Design review of a nanobody against L-dopachrome isomerase

The starting design was a nanobody (VHH) that sat across two helices and the neighboring loops of L-dopachrome isomerase from a Verrucomicrobiota bacterium. All structures here were modelled, and their effects on binding were computed rather than measured.

Target sequence, possibly a single domain of the protein: MPYLLIRTNRQISEAEQSSLLAEASQIVATSLAKPEKYVMVGYEPTSALVFDSKPDPAVFLDLRSIGIPEPARKTIAGALAKCMVERLDVSADRVYLVMTDVPAKHWGQGETTFG

Starting nanobody: QVQLVESGGGLVQAGGSLRLSCAASGFTIYYSFIHWYRQAPGKEREWVAAIIVVTGYAHYADSVKGRFTISRDNAKNTVYLQMNSLKPEDTAVYYCNVLRAISPFDTKDYWGQGTQVTVSA

This is the structural model for those sequences.
């Protein structure tokens, strides 16, 4: 049940968005050992984003998952950052990731929770 | 049945090279996150390298960075560890590992039997 939100001040074309989302979905599914059918990835551009008091390209990644295996965490971070650098043309120094391990009982689907 | 089988270990002089193979069966490596670990006698198992197969993104422990390269061949369902500039301290049993979902919420680690690498001075 992973969810990745890609928040950035970089606007890209619809075709580039499709490629970005597809690659990000594969990285998340593979790295967390989750079936890709349970992976949700969102691209949310915004003009109102600064980092280091500068409006230059930046990315904030919010990854939430039921389970984040310890051996995977650094490789997930590296793989996602490289994906952002290559597809959004941002500096690695301006890509940040937060990972949140969520208990299954706190993850809702439809009219129920997984816990 | 999920299996991982390592091969390519042996005895090599310091400064030499070896290529290890991790052949997978019962699943496709394409959608997998494959790890290499090693364990020297009397020591804990140590993470060495990993690859996200679908993208080719690889990550290495500091102790092997620049000397080891992980790669894959999807057609042979096999991951490789190319080990160059080998040192006596690289002597260990090398294992490949995959973590796989067994339900939406549970995973299981699968390990090969290991292959011995011995680096003589």
């Amino acid at each position: 049940m992973p969810y990745l939100l890609i928040r950035t001040n970089r606007q890209i074309s619809e075709a580039e968005q499709s490629s970005l989302l597809a690659e990000a979905s594969q990285i998340v599914a593979t790295s967390l050992a989750k079936p890709e059918k349970y992976v949700m990835v969102g691209y949310e551009p915004t003009s109102a984003l600064v980092f280091d008091s500068k409006p230059d390209p930046a990315v904030f990644l919010d990854l939430r998952s039921i389970g984040i295996p310890e051996p995977a965490r650094k490789t997930i971070a590296g793989a996602l950052a490289k994906c952002m650098v290559e597809r959004l043309d941002v500096s690695a120094d301006r890509v940040y990731l937060v990972m949140t391990d969520v208990p299954a009982k706190h993850w809702g689907q439809g009219e129920t929770t997984f816990g | 049945q999920v299996q991982l089988v390592e091969s390519g270990g042996g005895l090599v002089q310091a400064g030499g090279s070896l290529r290890l193979s991790c052949a997978a069966s019962g699943f496709t490596i394409y959608y997998s996150f494959i790890h290499w670990y090693r364990q020297a006698p009397g020591k804990e198992r140590e993470w060495v390298a990993a690859i996200i197969v679908v993208t080719g993104y690889a990550h290495y422990a500091d102790s092997v960075k620049g000397r080891f390269t992980i790669s894959r061949d999807n057609a042979k369902n096999t991951v490789y560890l190319q080990m160059n500039s080998l040192k006596p301290e690289d002597t260990a049993v090398y294992y490949c590992n995959v973590l796989r979902a067994i339900s939406p919420f549970d995973t299981k680690d699968y390990w090969g039997q290991g292959t011995q690498v011995t680096v003589s001075a």

Numbering runs sequentially along each chain, not by an antibody scheme. In CDR1, binder F33 lay between the helices against target T30, S31, A72 and T75, while H35 met target P71. In CDR2, I52, V54, Y57 and H59 covered more of the helical surface. From CDR3, L99, P104 and F105 reached target A33, Y38, I66, P69 and F114. Each mutant was made from, and compared with, the best design so far, called the parent. All swaps were in the binder.

The first mutant, S32→Y, replaced a CDR1 serine that only grazed target T30. It scored below the parent. The tyrosine made the same marginal contact, so the ring apparently added bulk without finding useful surface.

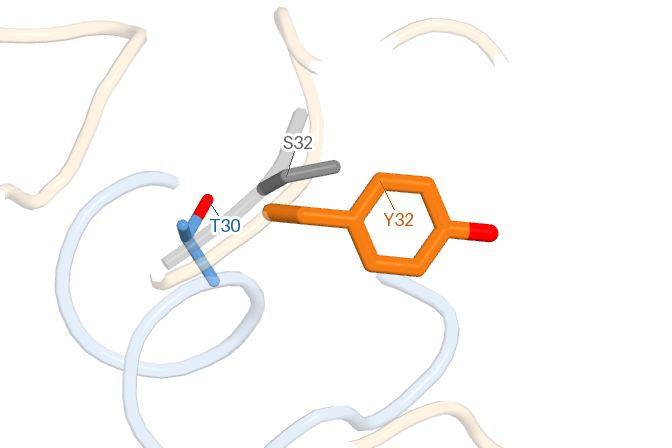
Binder S32→Y beside target T30, with the old side chain in gray, the new one in orange and the target residue in blue. Throughout, dashed lines are the polar contacts of just the one model drawn; the description keeps to bonds found in a majority of the models.

S32→D + F33→D changed that serine along with the phenylalanine resting against target T30, S31, A72 and T75. The mutant was expected to be a far weaker binder, and it could not be placed reliably on the target. Two carboxylates would probably be costly to bury against this uncharged patch, though neither swap was tested alone.

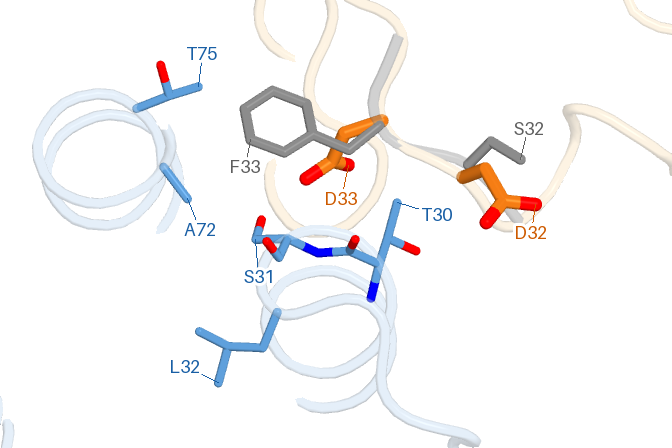
S32→D + F33→D laid onto the parent's pose, with target T30, S31, L32, A72 and T75.

H59→N altered a CDR2 histidine that touched target K74 and T75 and hydrogen-bonded to the latter. It scored about level with the parent, which was retained. Asparagine preserved both interactions with T75 but lost K74, suggesting that a smaller polar group could do most of the job.

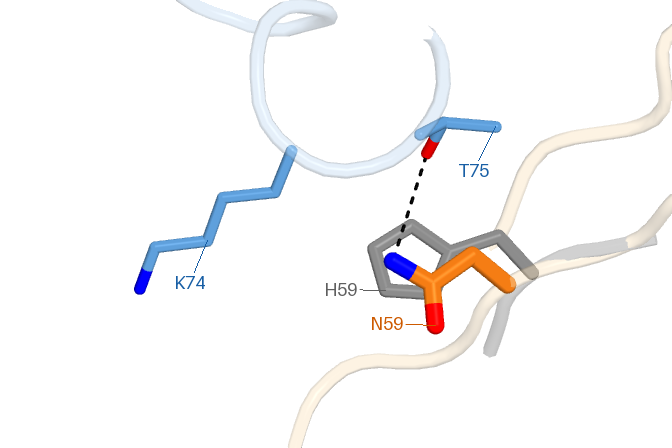
H59→N with target K74 and T75.

Y31→Q + H59→E changed the same histidine and a CDR1 tyrosine that brushed target T30. Predicted binding was essentially unchanged, and neither swap was kept. Q31 lightly touched target Q26 and T30, while E59 lay against K74 and T75 and formed a salt bridge with the lysine. That charge pair may only have offset the lost hydrogen bond to T75.

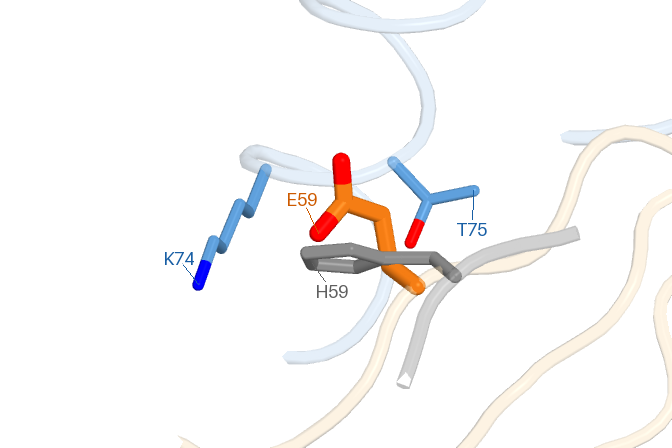
H59→E with target K74 and T75.

V54→Y put an aromatic ring in place of the CDR2 valine that leaned on target Q26. The result was expected to be a weaker binder. Y54 still met only Q26, and binder Y31 now also settled against that residue. The contacts did not explain the decline, although the site may suit a compact side chain.

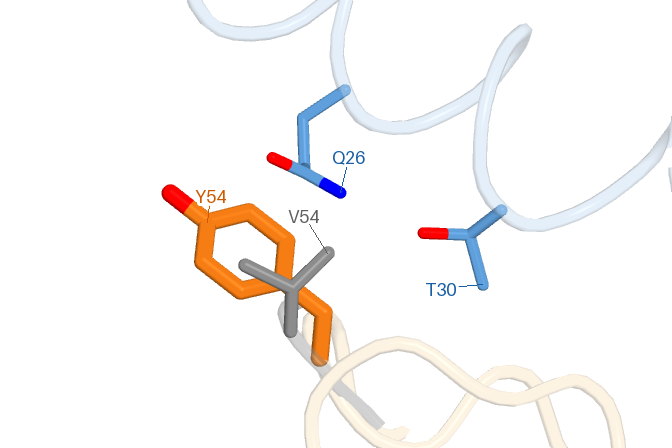
V54→Y with target Q26 and T30.

In CDR3, P104→S + T107→E replaced a proline lying against target Y38 and a threonine that skimmed target A33. The pair scored below the parent. S104 stayed against Y38 and hydrogen-bonded to it, and E107 formed a salt bridge with target K34. These polar gains may not have repaid the cost of shedding water or of losing proline's rigidity.

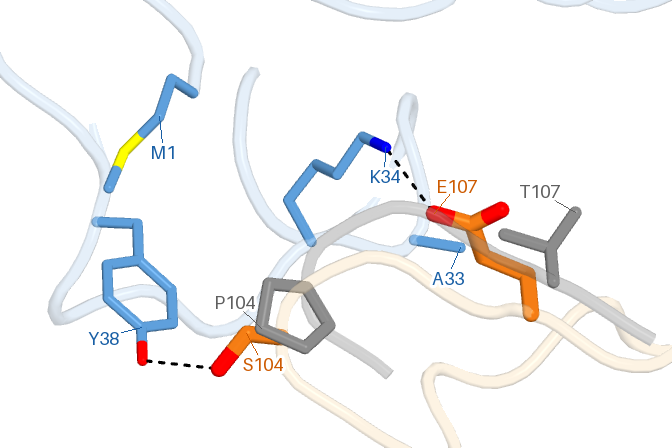
P104→S + T107→E with target M1, A33, K34 and Y38.

F33→L exchanged the ring that touched target T30, S31, A72 and T75 for an aliphatic side chain. This mutant scored far above the parent and took its place. Leucine contacted just S31 and A72, so the gain did not come from a wider footprint. It probably fitted between the helices with less crowding while keeping the contact hydrophobic.

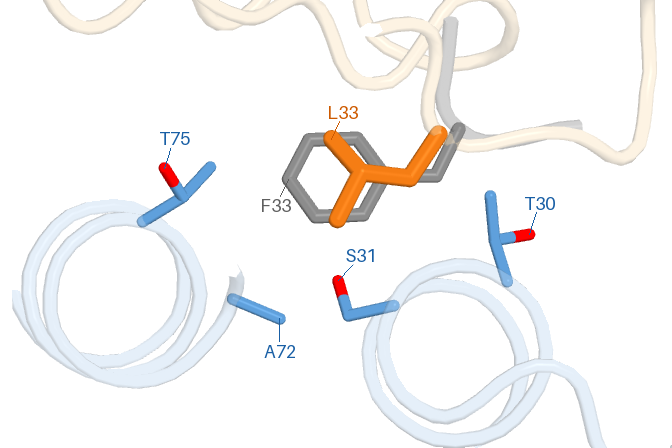
F33→L with target T30, S31, A72 and T75.

With L33 in place, Y31→H + L99→A changed the tyrosine at the edge of target T30 and the CDR3 leucine against target A33 and P69. There was no clear change in predicted binding, and the parent stayed. H31 remained peripheral, and A99 kept only a faint contact with A33. The leucine's contacts seemed to matter little, unless the two swaps offset each other.

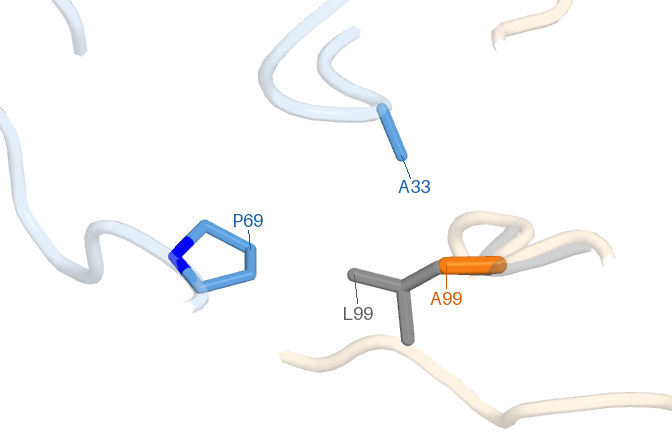
L99→A with target A33 and P69.

I52→L + Y57→F made two conservative changes in CDR2, where I52 touched target T30 and T75, and Y57 lay along target T75, G78, A79 and K82. A weaker binder was predicted. F57 kept the tyrosine's partners, but L52 shifted to target I27, T30 and S31. Binder L33 picked up T75, while H59 lost both its contact and its hydrogen bond there. Either this rearrangement or the missing tyrosine hydroxyl could have been responsible.

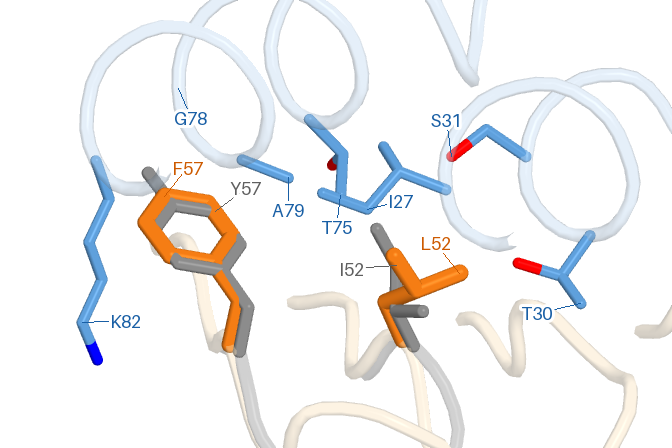
I52→L + Y57→F with target I27, T30, S31, T75, G78, A79 and K82.

T55→G + Y57→V shortened a CDR2 threonine that just reached target I27 and the tyrosine spanning target T75 to K82. It scored far below the parent, and no dependable binding arrangement emerged. Valine was probably too short to cover that stretch of helix, and glycine may also have loosened the loop.

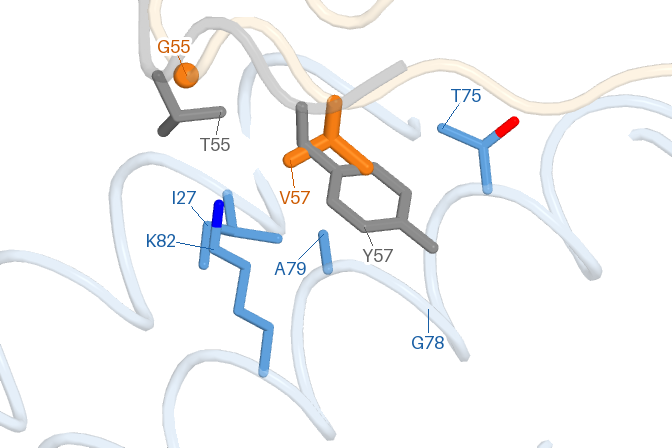
T55→G + Y57→V with target I27, T75, G78, A79 and K82.

V54→W + R100→H replaced the valine on target Q26 and a CDR3 arginine in slight contact with target A33. This mutant was expected to be a much weaker binder, and its position on the target was uncertain. Poor tolerance of a large ring at binder position 54 would agree with the tyrosine result, but the loss of arginine could also have contributed.

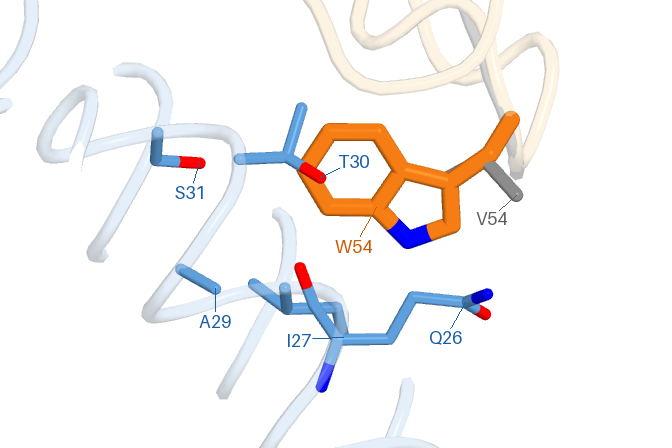
V54→W laid onto the parent's pose, with target Q26, I27, A29, T30 and S31.

A101→P + T107→A changed two CDR3 residues that both brushed target A33, with A101 also grazing P35. The mutant scored above the parent, and both swaps were carried forward. P101 sat more fully against target A33 and P35, while A107 remained marginal. Proline plausibly added nonpolar contact and stiffened the loop, although its effect was not separated from that of A107.

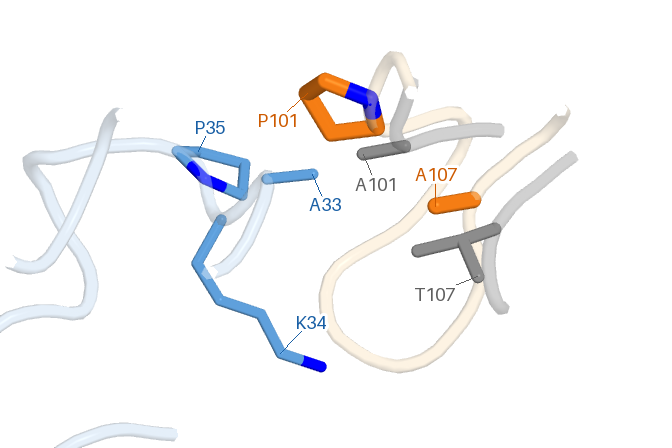
A101→P + T107→A with target A33, K34 and P35.

L33→I substituted an isomer for the leucine, which in this parent touched target T30, S31 and A72. It scored below the parent. Isoleucine met S31 and T75, and binder H35 took up the contact with A72. Branching closer to the backbone probably suited the space between the helices less well, despite the similar size and hydrophobicity.

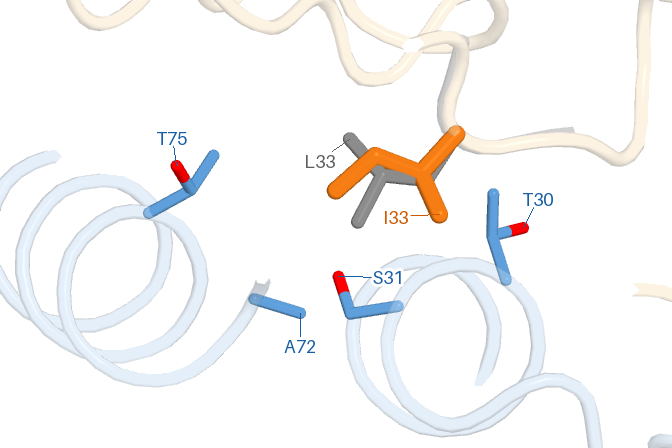
L33→I with target T30, S31, A72 and T75.

S32→R + Y57→L altered the serine bordering target T30 and the tyrosine covering target T75, G78, A79 and K82. The prediction was for a far weaker binder, with no trustworthy pose from which to read contacts. Leucine may have been a poor substitute for the broad ring, and the long, charged arginine may have disturbed CDR1.

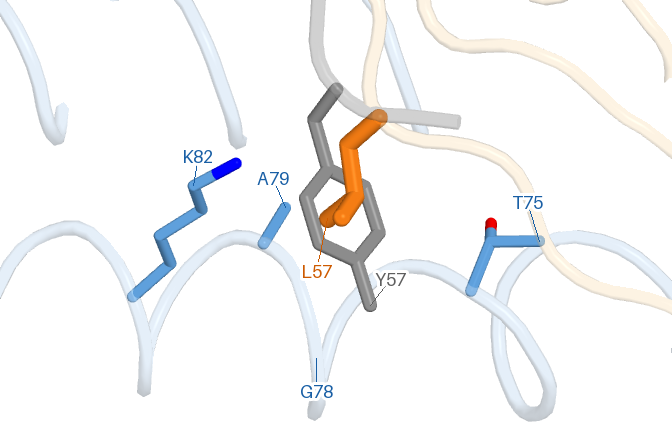
Y57→L with target T75, G78, A79 and K82.

L99→W + F105→N enlarged the residue against target A33 and P69 and put a polar amide where phenylalanine met target I66 and F114. Together they scored below the parent. W99 lay against target P69 and P71, and N105 kept I66 but lost F114. Poorer coverage of that hydrophobic patch was a likely cause, though the tryptophan could have shared the blame.

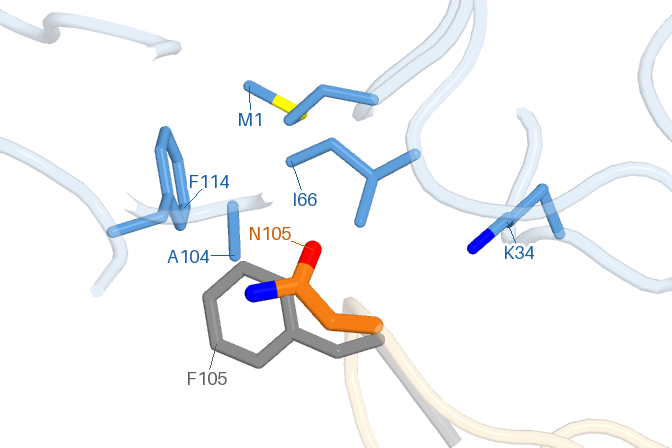
F105→N with target M1, K34, I66, A104 and F114.

T55→V + F105→I changed the threonine, by now resting against target I27, and the same phenylalanine on target I66 and F114. This mutant was expected to be a stronger binder and became the parent. V55 touched target E23 as well as I27, and I105 kept both hydrophobic partners while making a backbone hydrogen bond to target K34. Binder P104 lost its own backbone bond to K34, and L33 and I52 drew away from target T30. A methyl in place of threonine's hydroxyl probably suited I27, and isoleucine may have seated CDR3 better, but the credit could not be divided.

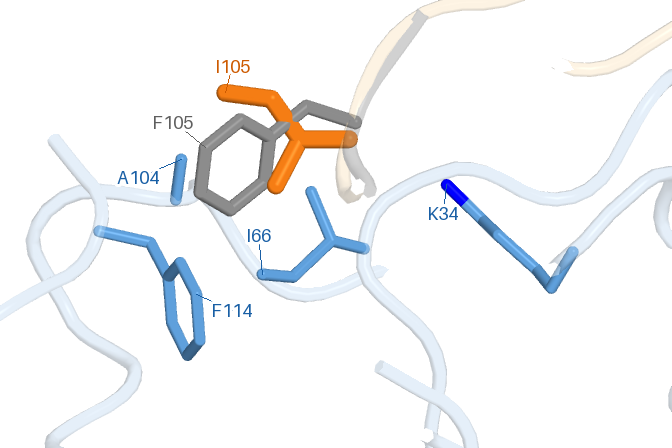
F105→I with target K34, I66, A104 and F114.

S32→G + I105→G removed the side chains of the serine near target T30 and the isoleucine that engaged target K34, I66 and F114. The mutant scored below the parent. G32 still grazed T30, and binder I52 regained contact there. G105 lost the hydrogen bond and both hydrophobic partners, leaving only a light touch on K34. Those losses probably mattered, as might the flexibility of two added glycines.

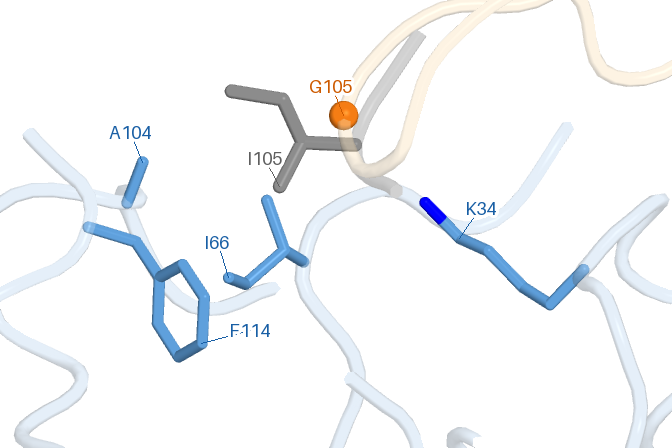
I105→G with target K34, I66, A104 and F114.

L33→F restored the original ring where leucine touched target S31 and A72. It was expected to be a weaker binder than the parent. Phenylalanine again reached target T30 and T75 as well, binder I52 gained T30, and P101 gained target K34. As in the earlier comparison, the wider contact scored lower, which pointed to fit as the likelier influence.

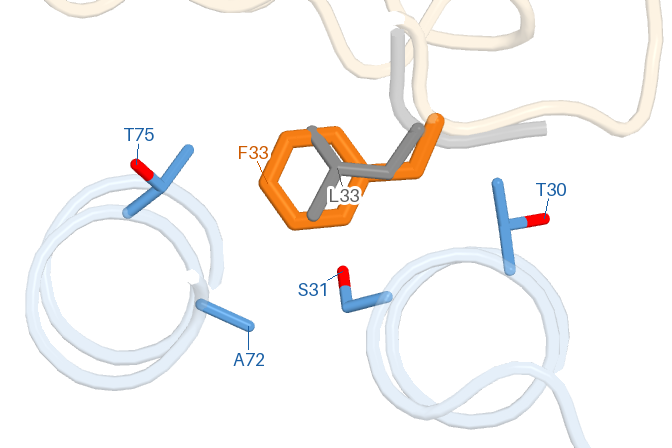
L33→F with target T30, S31, A72 and T75.

S32→D + Y57→S replaced the serine beside target T30 and the tyrosine along target T75, G78, A79 and K82. It scored far below the parent. D32 stayed marginal, and S57 only skimmed A79 and K82. Binder L33, I52 and H59 lost target A72, T75 and K74, respectively, while L33 and I52 gained T30 and binder W47 met K74. Removing the ring probably unsettled the hold on that helix, although the aspartate's part was unknown.

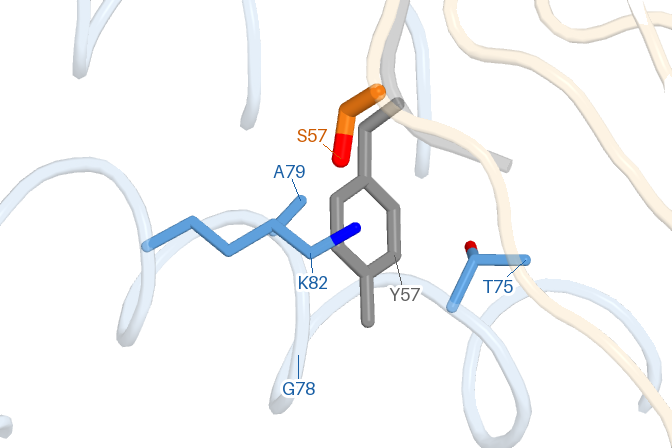
Y57→S with target T75, G78, A79 and K82.

The best design overall carried F33→L + T55→V + A101→P + F105→I + T107→A. It was expected to be a far stronger binder than the starting nanobody, and its interface was modelled with confidence.

Final nanobody: QVQLVESGGGLVQAGGSLRLSCAASGFTIYYSLIHWYRQAPGKEREWVAAIIVVVGYAHYADSVKGRFTISRDNAKNTVYLQMNSLKPEDTAVYYCNVLRPISPIDAKDYWGQGTQVTVSA

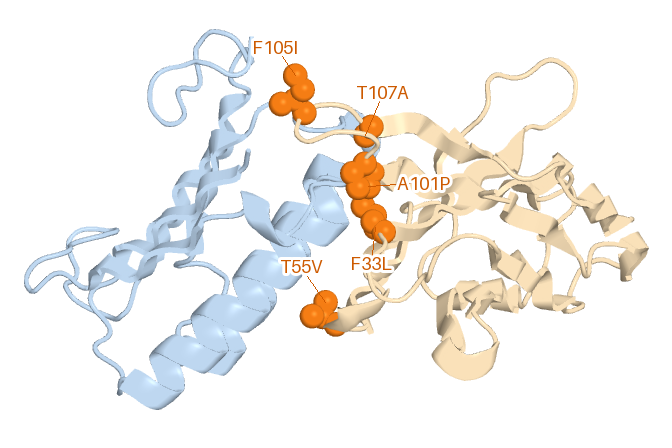
The final complex, with the target in pale blue, the binder in pale orange and the side chains that differ from the start as orange spheres.

On the target's helices, the predictions favored compact hydrophobic side chains alongside one broad ring. Binder position 33 did best with leucine against target S31 and A72, ahead of both phenylalanine and isoleucine. Y57 covered target T75 to K82, and every mutant that made it nonaromatic scored far lower, although each carried a second swap. Around these, binder H35 met target P71, I52 met T75, V54 met Q26, and V55 met E23 and I27. Position 59 tolerated polar residues that either hydrogen-bonded to target T75 or paired with K74.

On the target's loops, the predictions favored binder P101 against A33 and P35, and a hydrophobic residue at 105 against I66 and F114, with isoleucine in the best design. P104 stayed against nearby target Y38, while binder positions 31 and 99 appeared to tolerate smaller residues. The changes to avoid, several of them seen only in pairs, were replacing S32, putting charge at 33, adding a large ring at 54, removing the ring at 57, and making 105 polar or glycine. Neither mutant with a new salt bridge scored higher, and the predicted gains came with nonpolar side chains of modest size.